Variants of a minibinder against bacterial 3-dehydroquinate dehydratase

The starting design is an 84-residue minibinder with a long helix and several strands, and it has no reliably predicted position on its target, a bacterial 3-dehydroquinate dehydratase. All structures and binding effects described here are computed, and none is measured at the bench.

Target sequence: MNNNKLLIINGPGLSDLSNLNEMGYGHLTLDMVRKKCAETCEIFGIKMDFRQTDDETELSRFLIEGIEDFDALIINPVGYSHAPSIDFAIYSSAIKMITQQNKPVIEVHISNIFQQDVENTKPIQVPGGEVGFVSGLGIHSYDLAIRAVNKKLSKN

Starting binder sequence: GETITVTITRRILEVDEDVETRSEYIEAVTEFIMEEYGDLVLDALDKGITVEIGPLSEKEYALIIIDRDGNTITITIIIIRLTN

Here is the predicted structure of the unmutated complex.
């Protein structure tokens, strides 16, 4: 019987996924992403907390909760249209602290960020920390991340 | 080491002729990756290694694994629609 708690954070711009249809990822809403994540978490007995904010201060507070109150973190740090305005340094320090507690952290993106001509198109850099990364599979990016979290947490 | 290893493997994924949209291709590719490379992907993510899965084009996808030393494994998946 496992009561692991997973925090899933969705950063600025992700409350509106309508541009993904033009990119060919289908008509996705964040609620559809939440429902898929909840379904996968239920399969593994994981307690999910799924959040979105456009406010970087609130995002920082969510990450601090991840350090103390959760066993794992999945983060989609920013929607494509907002990537140039985000200071990833606020993410890296908190994420490093989570990884130092041997908690899995995985960064996810719905679209393929490596083929976009936009600043901050690289994975969040966490020197000395271990952060997984998956992008480009639409809603399935989250599903794969949850399965990886479960695999790591099940070994403990 | 000073040597960075890059390995490239090409795979063919055959789908039914009624699979046409990027969303349908993504679903098929996801199933294929989990079936053929699921342990590799999950082990890499568990170790904090960068794993990128995403489209290169409408019918070509890549699974890319890049370790902390820059060693890279790329599996390119080419979709072919079956026709009668």
């Amino acid at each position: 019987m496992n009561n692991n708690k997973l925090l899933i954070i969705n950063g600025p711009g992700l409350s509106d996924l309508s541009n993904l249809n033009e990119m060919g990822y289908g008509h996705l809403t964040l609620d559809m992403v939440r429902k898929k994540c909840a379904e996968t978490c239920e399969i593994f007995g994981i307690k999910m907390d799924f959040r979105q904010t456009d406010d970087e201060t609130e995002l920082s507070r969510f990450l601090i909760e991840g350090i103390e109150d959760f066993d794992a973190l999945i983060i989609n740090p920013v929607g494509y249209s907002h990537a140039p305005s985000i200071d990833f340094a606020i993410y890296s320090s908190a994420i490093k602290m989570i990884t130092q507690q041997n908690k899995p952290v995985i960064e996810v993106h719905i679209s393929n960020i490596f083929q976009q001509d936009v600043e901050n198109t690289k994975p969040i850099q966490v020197p000395g920390g271990e952060v997984g990364f998956v992008s480009g599979l639409g809603i399935h990016s989250y599903d794969l991340a949850i399965r990886a979290v479960n695999k790591k947490l099940s070994k403990n | 080491g000073e040597t960075i290893t890059v390995t490239i493997t090409r795979r063919i994924l055959e789908v039914d002729e009624d699979v046409e949209t990027r969303s349908e291709y993504i679903e098929a590719v996801t199933e294929f990756i989990m079936e053929e490379y699921g342990d590799l992907v999950l082990d890499a993510l568990d170790k904090g290694i960068t794993v990128e899965i995403g489209p290169l084009s409408e019918k070509e996808y890549a699974l890319i694994i890049i370790d902390r030393d820059g060693n890279t494994i790329t599996i390119t998946i080419i979709i072919i629609r079956l026709t009668n």

Each step makes one or more substitutions in the best design so far and is compared with that design. Substitutions always refer to the binder.

Under I26F, the interface with the target is predicted to become neither clearly stronger nor weaker. The binder does settle into a defined position, with Phe26 on its first helix lying against the target's Tyr25 and the loop Gly136, Leu137 and Gly138. A flat ring plausibly suits that glycine-rich surface, but the contacts bring no clear advantage, and the starting design is kept.

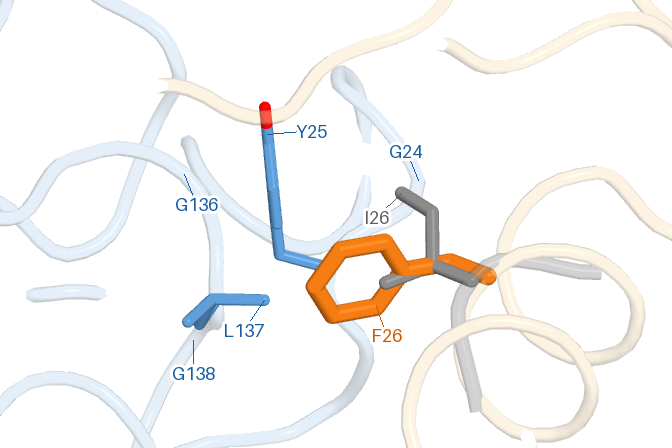
I26F, with the old binder laid onto the new pose, showing the old side chain in gray, the new one in orange, and target residues including Tyr25, Gly136, Leu137 and Gly138 in blue. In every panel, a dashed line is a polar contact in that particular model; a bond that most other predictions lack is treated as absent in the text.

If you make R68E in this binder, predicted binding stays about where it is. The substitution turns a positive loop residue negative, but neither version can be placed on the target with confidence, so there are no contacts to compare. It is not carried forward.

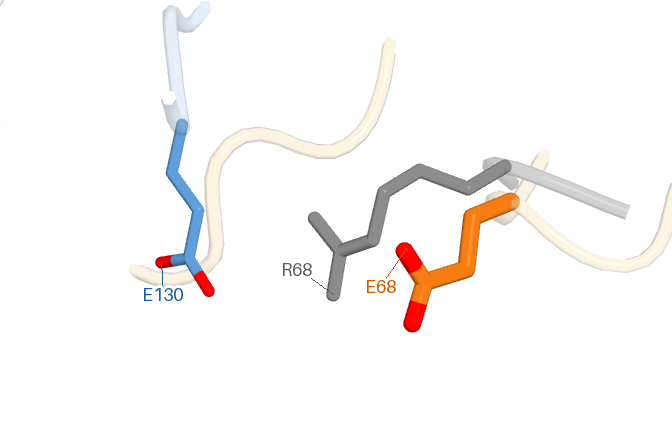
R68E, shown with the target's Glu130.

The change is I53V, and the binder's modelled hold on the target is tighter. The previously unplaced binder now docks, with the backbone of Val53, in its second strand, hydrogen bonding to the target's Asn112 and to the backbone of Ser135. Its side chain rests on target Leu137. Valine keeps the branched shape that suits a strand while being one carbon smaller than isoleucine, which may let the two backbones meet. This becomes the best design so far.

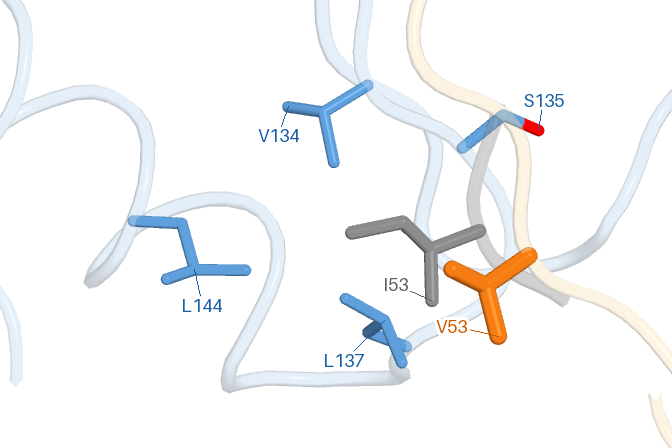
I53V, shown with the target's Val134, Ser135, Leu137 and Leu144.

For L42H, the predicted consequence is that binding worsens greatly. Leu42, on the binder's first helix, lies against Arg147 and Ala148 of a target helix, whereas the histidine variant has no dependable placement. Alanine and the carbon stem of arginine offer a nonpolar surface, which probably accommodates a rigid, polar ring poorly. Leu42 stays.

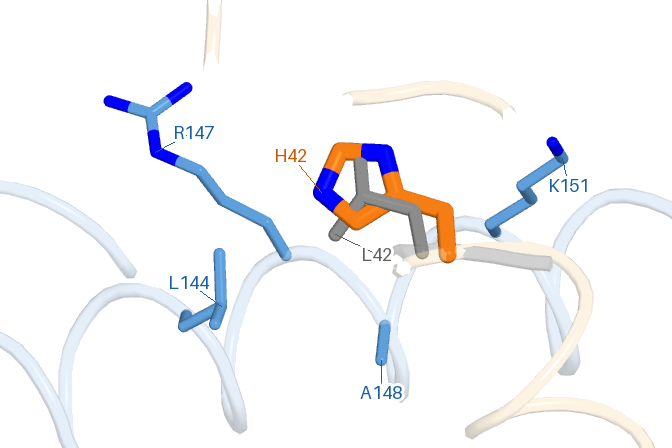
L42H, shown with the target's Leu144, Arg147, Ala148 and Lys151.

Once G54Y/R68E is introduced, the computed interaction between binder and target weakens. Beforehand, Gly54 in the binder's second strand just grazes target Asn112, and the binder's Arg68 forms a salt bridge with target Glu130. Afterward the binder's position is uncertain. Tyrosine may crowd the strand, and glutamate may be repelled by Glu130, but this step cannot separate the two effects. Neither substitution is kept.

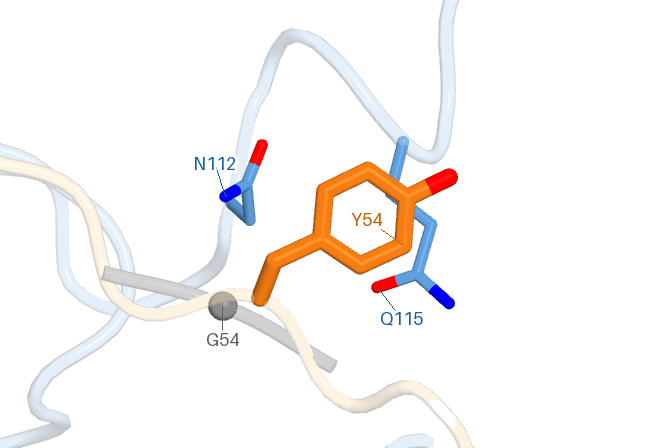
G54Y, shown with the target's Asn112 and Gln115.

If I26F/D46E is introduced, the predicted verdict for binding is a large improvement. Both positions are on the binder's first helix. Ile26 touches the target's Tyr25 and Leu137, and Phe26 extends that contact to Gly136 and Gly138. Asp46 has a salt bridge to target Lys155 and a backbone hydrogen bond to Lys152. The longer Glu46 gives up that hydrogen bond but still lies along Lys152, and it pairs with both Lys151 and Lys155.

Elsewhere, the binder's Arg22 gains a hydrogen bond to the backbone of target Glu22 and its Glu52 gains one to target Asn112, while its Leu45 leaves target Ala148. Broader packing and a longer reach toward the lysines may both help, though neither substitution is tested alone on this background. Both are carried forward.

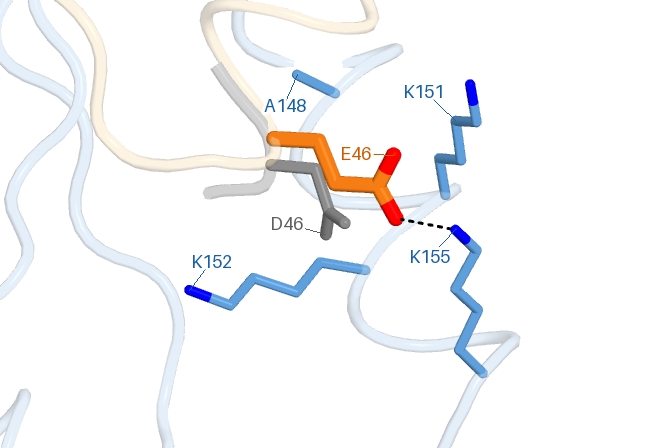
D46E, shown with the target's Ala148, Lys151, Lys152 and Lys155.

Under E31V/L45M, the interface is expected to become much weaker. On the binder's first helix, Glu31 has no lasting contact with the target, while Leu45 sits among the target's hydrophobic Phe133, Val134 and Leu144. The variant no longer docks convincingly. A longer, more flexible methionine may fit that patch less well, but valine is also a poorer helix former than glutamate, so either could be responsible. The pair is dropped.

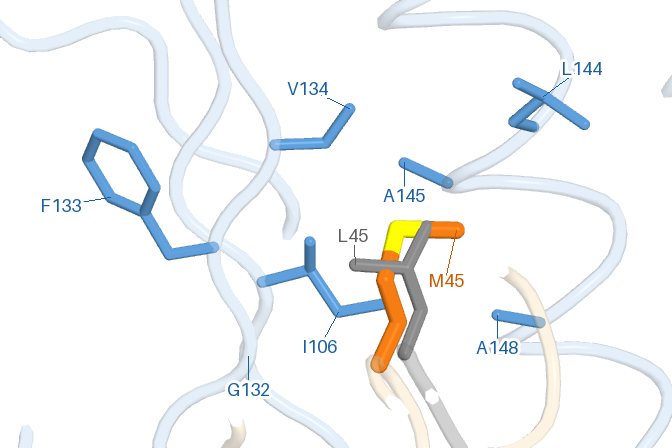
L45M, shown with target residues including Ile106, Phe133, Val134, Leu144 and Ala148.

If you make G54V, modelled binding goes down. The binder's Gly54 only brushes the target's Asn112 and Gln115, and valine makes fuller contact with Gln115, so the contacts alone do not explain the loss. The strand may need glycine's small size or backbone freedom here, which would also fit the earlier variant containing Tyr54. Glycine stays.

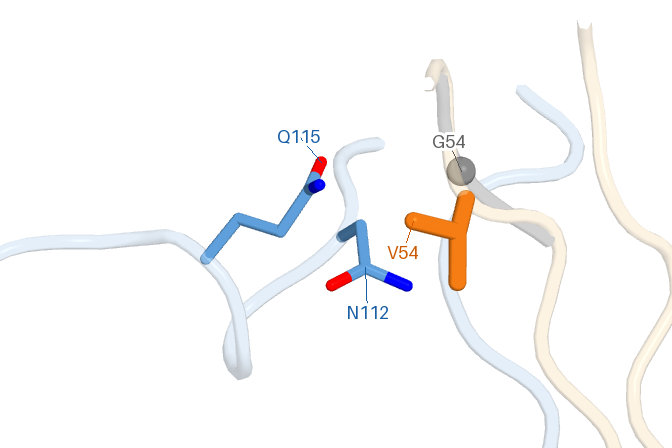
G54V, shown with the target's Asn112 and Gln115.

With the change E52W, the binder's predicted hold is looser. Glu52, in the second strand, hydrogen bonds to target Asn112 and lies against Phe114. Tryptophan spreads across the target's Asn112, Phe114 and Ser135, and the binder's Pro55 reaches target Gln115. However, the hydrogen bonds to Asn112 from both position 52 and the backbone of the binder's Val53 disappear. The added surface apparently does not repay those polar contacts, and Glu52 is retained.

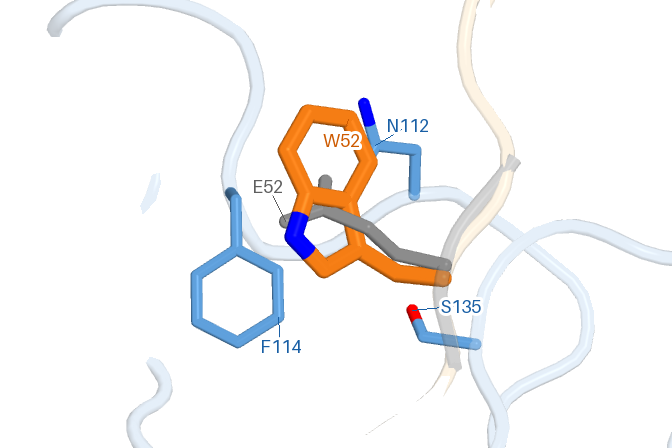
E52W, shown with the target's Asn112, Phe114 and Ser135.

For I49N, the computed consequence is that binding improves. This binder loop residue makes the same backbone-to-backbone hydrogen bond with target Phe133 before and after. The differences appear elsewhere: the binder's Ser23 now touches target Gly24, and its Leu45 reaches the target's Ile106 and Ala148. Asparagine readily adopts turn conformations that isoleucine disfavors, so it may help indirectly by letting the helix seat more closely. Asn49 is carried forward.

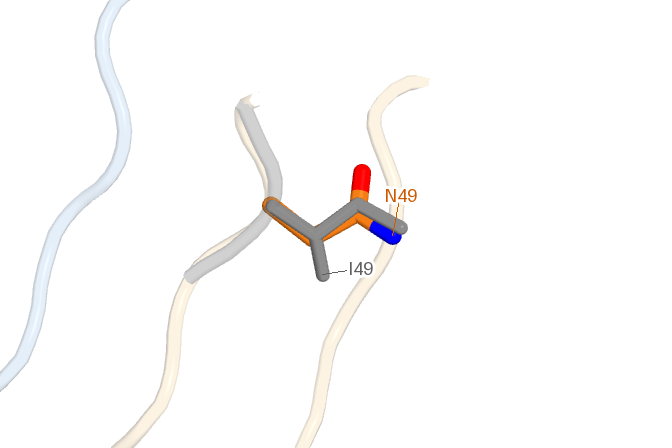
I49N, with no target residue near enough to be drawn.

Once F26Y is introduced, the interaction is predicted to weaken. The binder's Tyr26 still meets the target's Tyr25 and Gly136 and adds hydrogen bonds to the backbones of Gly136 and Gly138, but it loses phenylalanine's packing against Leu137 and Gly138. The binder's Val53 picks up target Gly136, while its Arg22 loses the bond to target Glu22. Making room for the hydroxyl may shift the helix at a cost the new bonds do not cover. Phe26 stays.

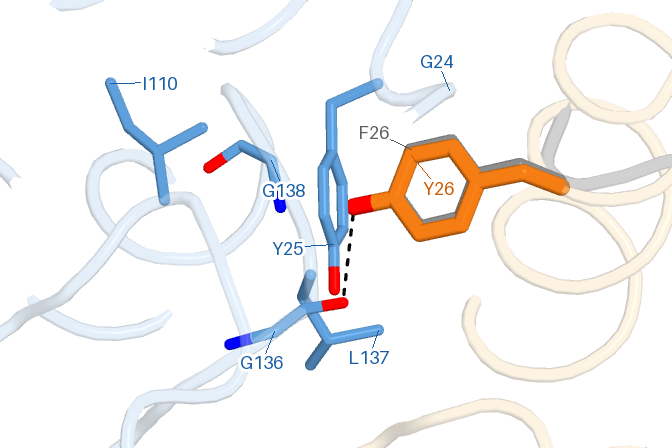
F26Y, shown with target residues including Tyr25, Gly136, Leu137 and Gly138.

If V51Y is introduced, the expected verdict for binding is severe impairment. Val51, in the binder's second strand, pairs through its backbone with the target's Phe133 and Ser135, and its side chain touches Val134. With tyrosine there is no trustworthy bound arrangement. The large ring probably has no room when the strands are close enough to hydrogen bond, and it is not kept.

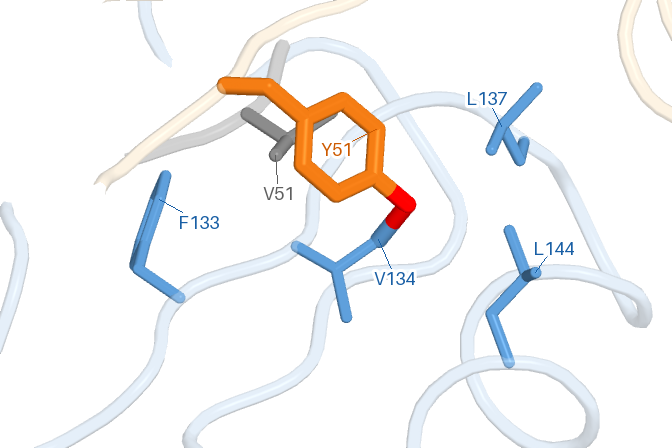
V51Y, shown with the target's Phe133, Val134, Leu137 and Leu144.

Under F26P/G54V, the modelled interface becomes weaker. The binder's Pro26 touches the target's Gly24 and Tyr25 but leaves the Gly136 to Gly138 loop, and Val54, like glycine, only skims target Asn112 and Gln115. The binder's Arg22 and Ser23 lose their contacts, its Glu27 gains a backbone hydrogen bond with target Gly24, its Leu42 trades target Leu144 for Lys151, and its Val53 reaches target Gly136. Proline may distort the helix, but G54V is unfavorable alone in an earlier step, so proline's share is unclear. Both are dropped.

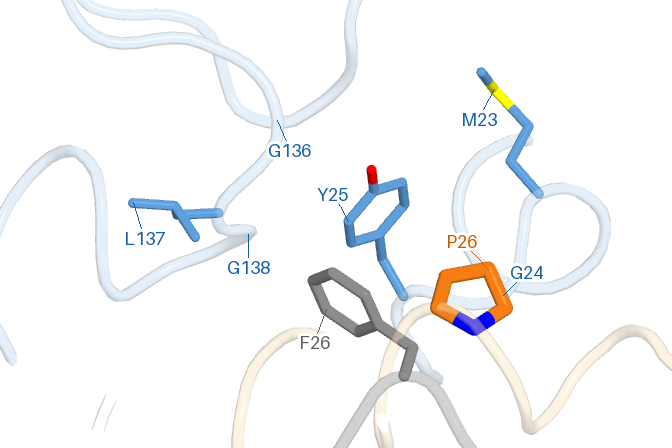
F26P, shown with the target's Met23 to Tyr25 and Gly136 to Gly138.

If you make G38D/V51I, predicted binding goes down. Position 38 on the binder's first helix has no consistent target contact as either residue. Ile51 keeps valine's backbone bonds to the target's Phe133 and Ser135 and its contact with Val134, and the binder's Leu45 adds target Gly132. These contacts do not account for the decline. Extra bulk at 51 or an effect of aspartate on the helix could contribute, and neither substitution is kept.

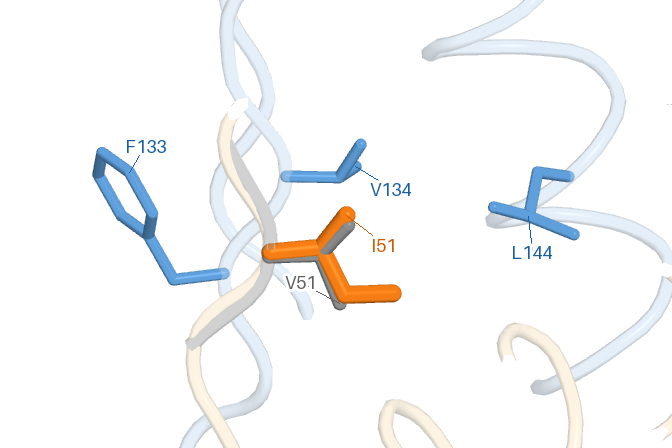
V51I, shown with the target's Phe133, Val134 and Leu144.

The change is R22Y, and the binder's computed hold is looser. Arg22, on the binder's first helix, hydrogen bonds to the backbone of target Glu22, whereas tyrosine makes only glancing contact with target Gly24. Arginine's long, flexible side chain can probably reach a backbone oxygen that the stiffer ring cannot. Arg22 stays.

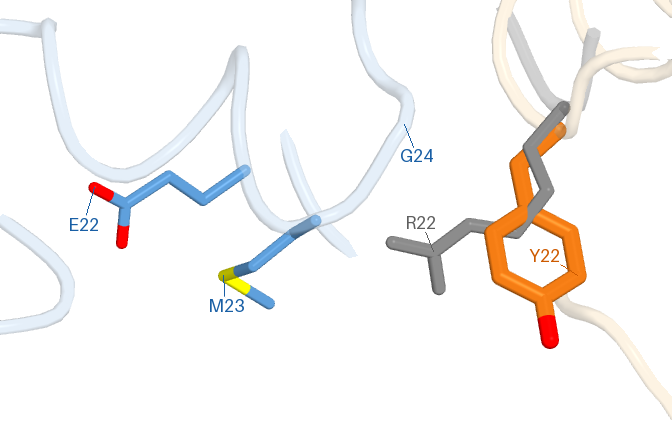
R22Y, shown with the target's Glu22, Met23 and Gly24.

For F26V, the prediction is that binding roughly holds. The binder's Val26 rests on the target's Gly24 and Tyr25 and gives up the Gly136 to Gly138 loop, although the binder's Val53 now touches Gly136. The binder's Leu42, Leu45 and Glu52 also lose contacts with target Leu144, Ala148 and Asn112, respectively. It is not evident why these losses cost so little, but the result suggests that an aromatic ring is not essential at 26. With no gain from valine, Phe26 is retained.

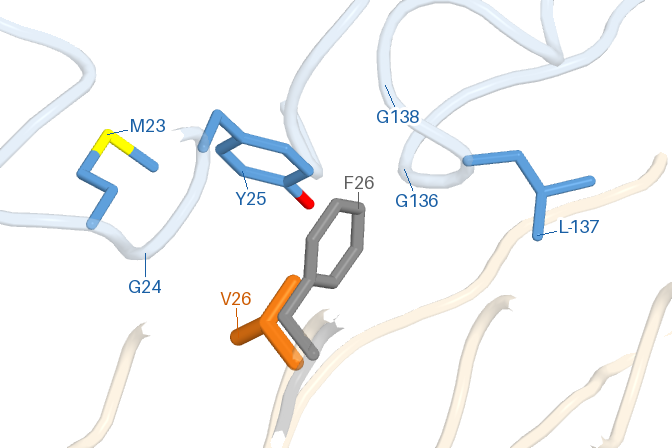
F26V, shown with the target's Met23 to Tyr25 and Gly136 to Gly138.

Once L42V/V51A is introduced, the predicted interaction strengthens. The binder's Val42 meets the target's Leu144, Arg147 and Ala148 just as leucine does. Its Ala51 loses the side-chain contact with target Val134 but keeps the backbone bonds to Phe133 and Ser135. Meanwhile the binder's Asp43 gains a salt bridge with target Lys151, and its Leu45 reaches target Gly132. Smaller side chains may let helix and strand settle closer to the target, though neither substitution can be credited alone. Both are kept.

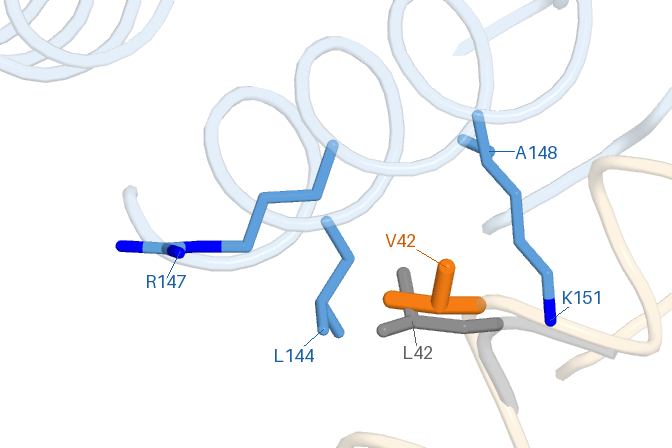
L42V, shown with the target's Leu144, Arg147, Ala148 and Lys151.

The best design overall carries I26F/L42V/D46E/I49N/V51A/I53V. It is predicted to bind far better than the starting design, and its interface is modelled with confidence.

Final binder sequence: GETITVTITRRILEVDEDVETRSEYFEAVTEFIMEEYGDLVVDALEKGNTAEVGPLSEKEYALIIIDRDGNTITITIIIIRLTN

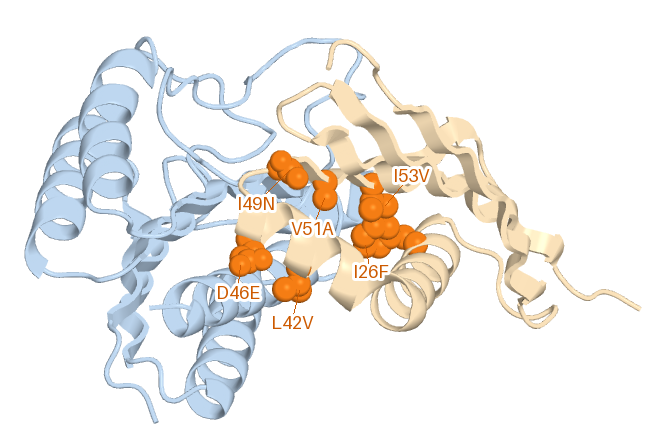
The whole final complex, with the target in pale blue, the binder in pale orange, and the side chains that differ from the start as orange spheres.

Against this target, the predictions favor a binder that pairs with the strand Phe133 to Ser135, here through the backbones of binder positions 49, 51 and 53. The preferred side chains are compact: asparagine in the loop at 49, valine at 53, and alanine at 51, the last tested only alongside Val42. Glutamate at 52 supplies a hydrogen bond to target Asn112, and glycine is favored at 54.

Beside that strand, the predictions favor a helix with a nonpolar face and charged residues toward its ends. The binder's Thr30 and Ile33 cover target Leu137, its Met34 and Val41 meet target Leu144, an aliphatic residue at 42 lies on the target helix, and its Leu45 spans that helix and the target strand. Phenylalanine or valine serves at 26, against target Tyr25. Acidic residues at 43 and 46 match the target's Lys151 and Lys155, while arginine at 22 reaches the backbone of target Glu22.

The predictions argue against bulky rings at binder positions 51 and 52, enlarging Gly54, histidine at 42, and tyrosine at 22 or 26. Pro26, Val31, Asp38, Met45 and Ile51 appear only in unfavorable pairs, so they call for caution, as does reversing the charge of the binder's Arg68 near target Glu130.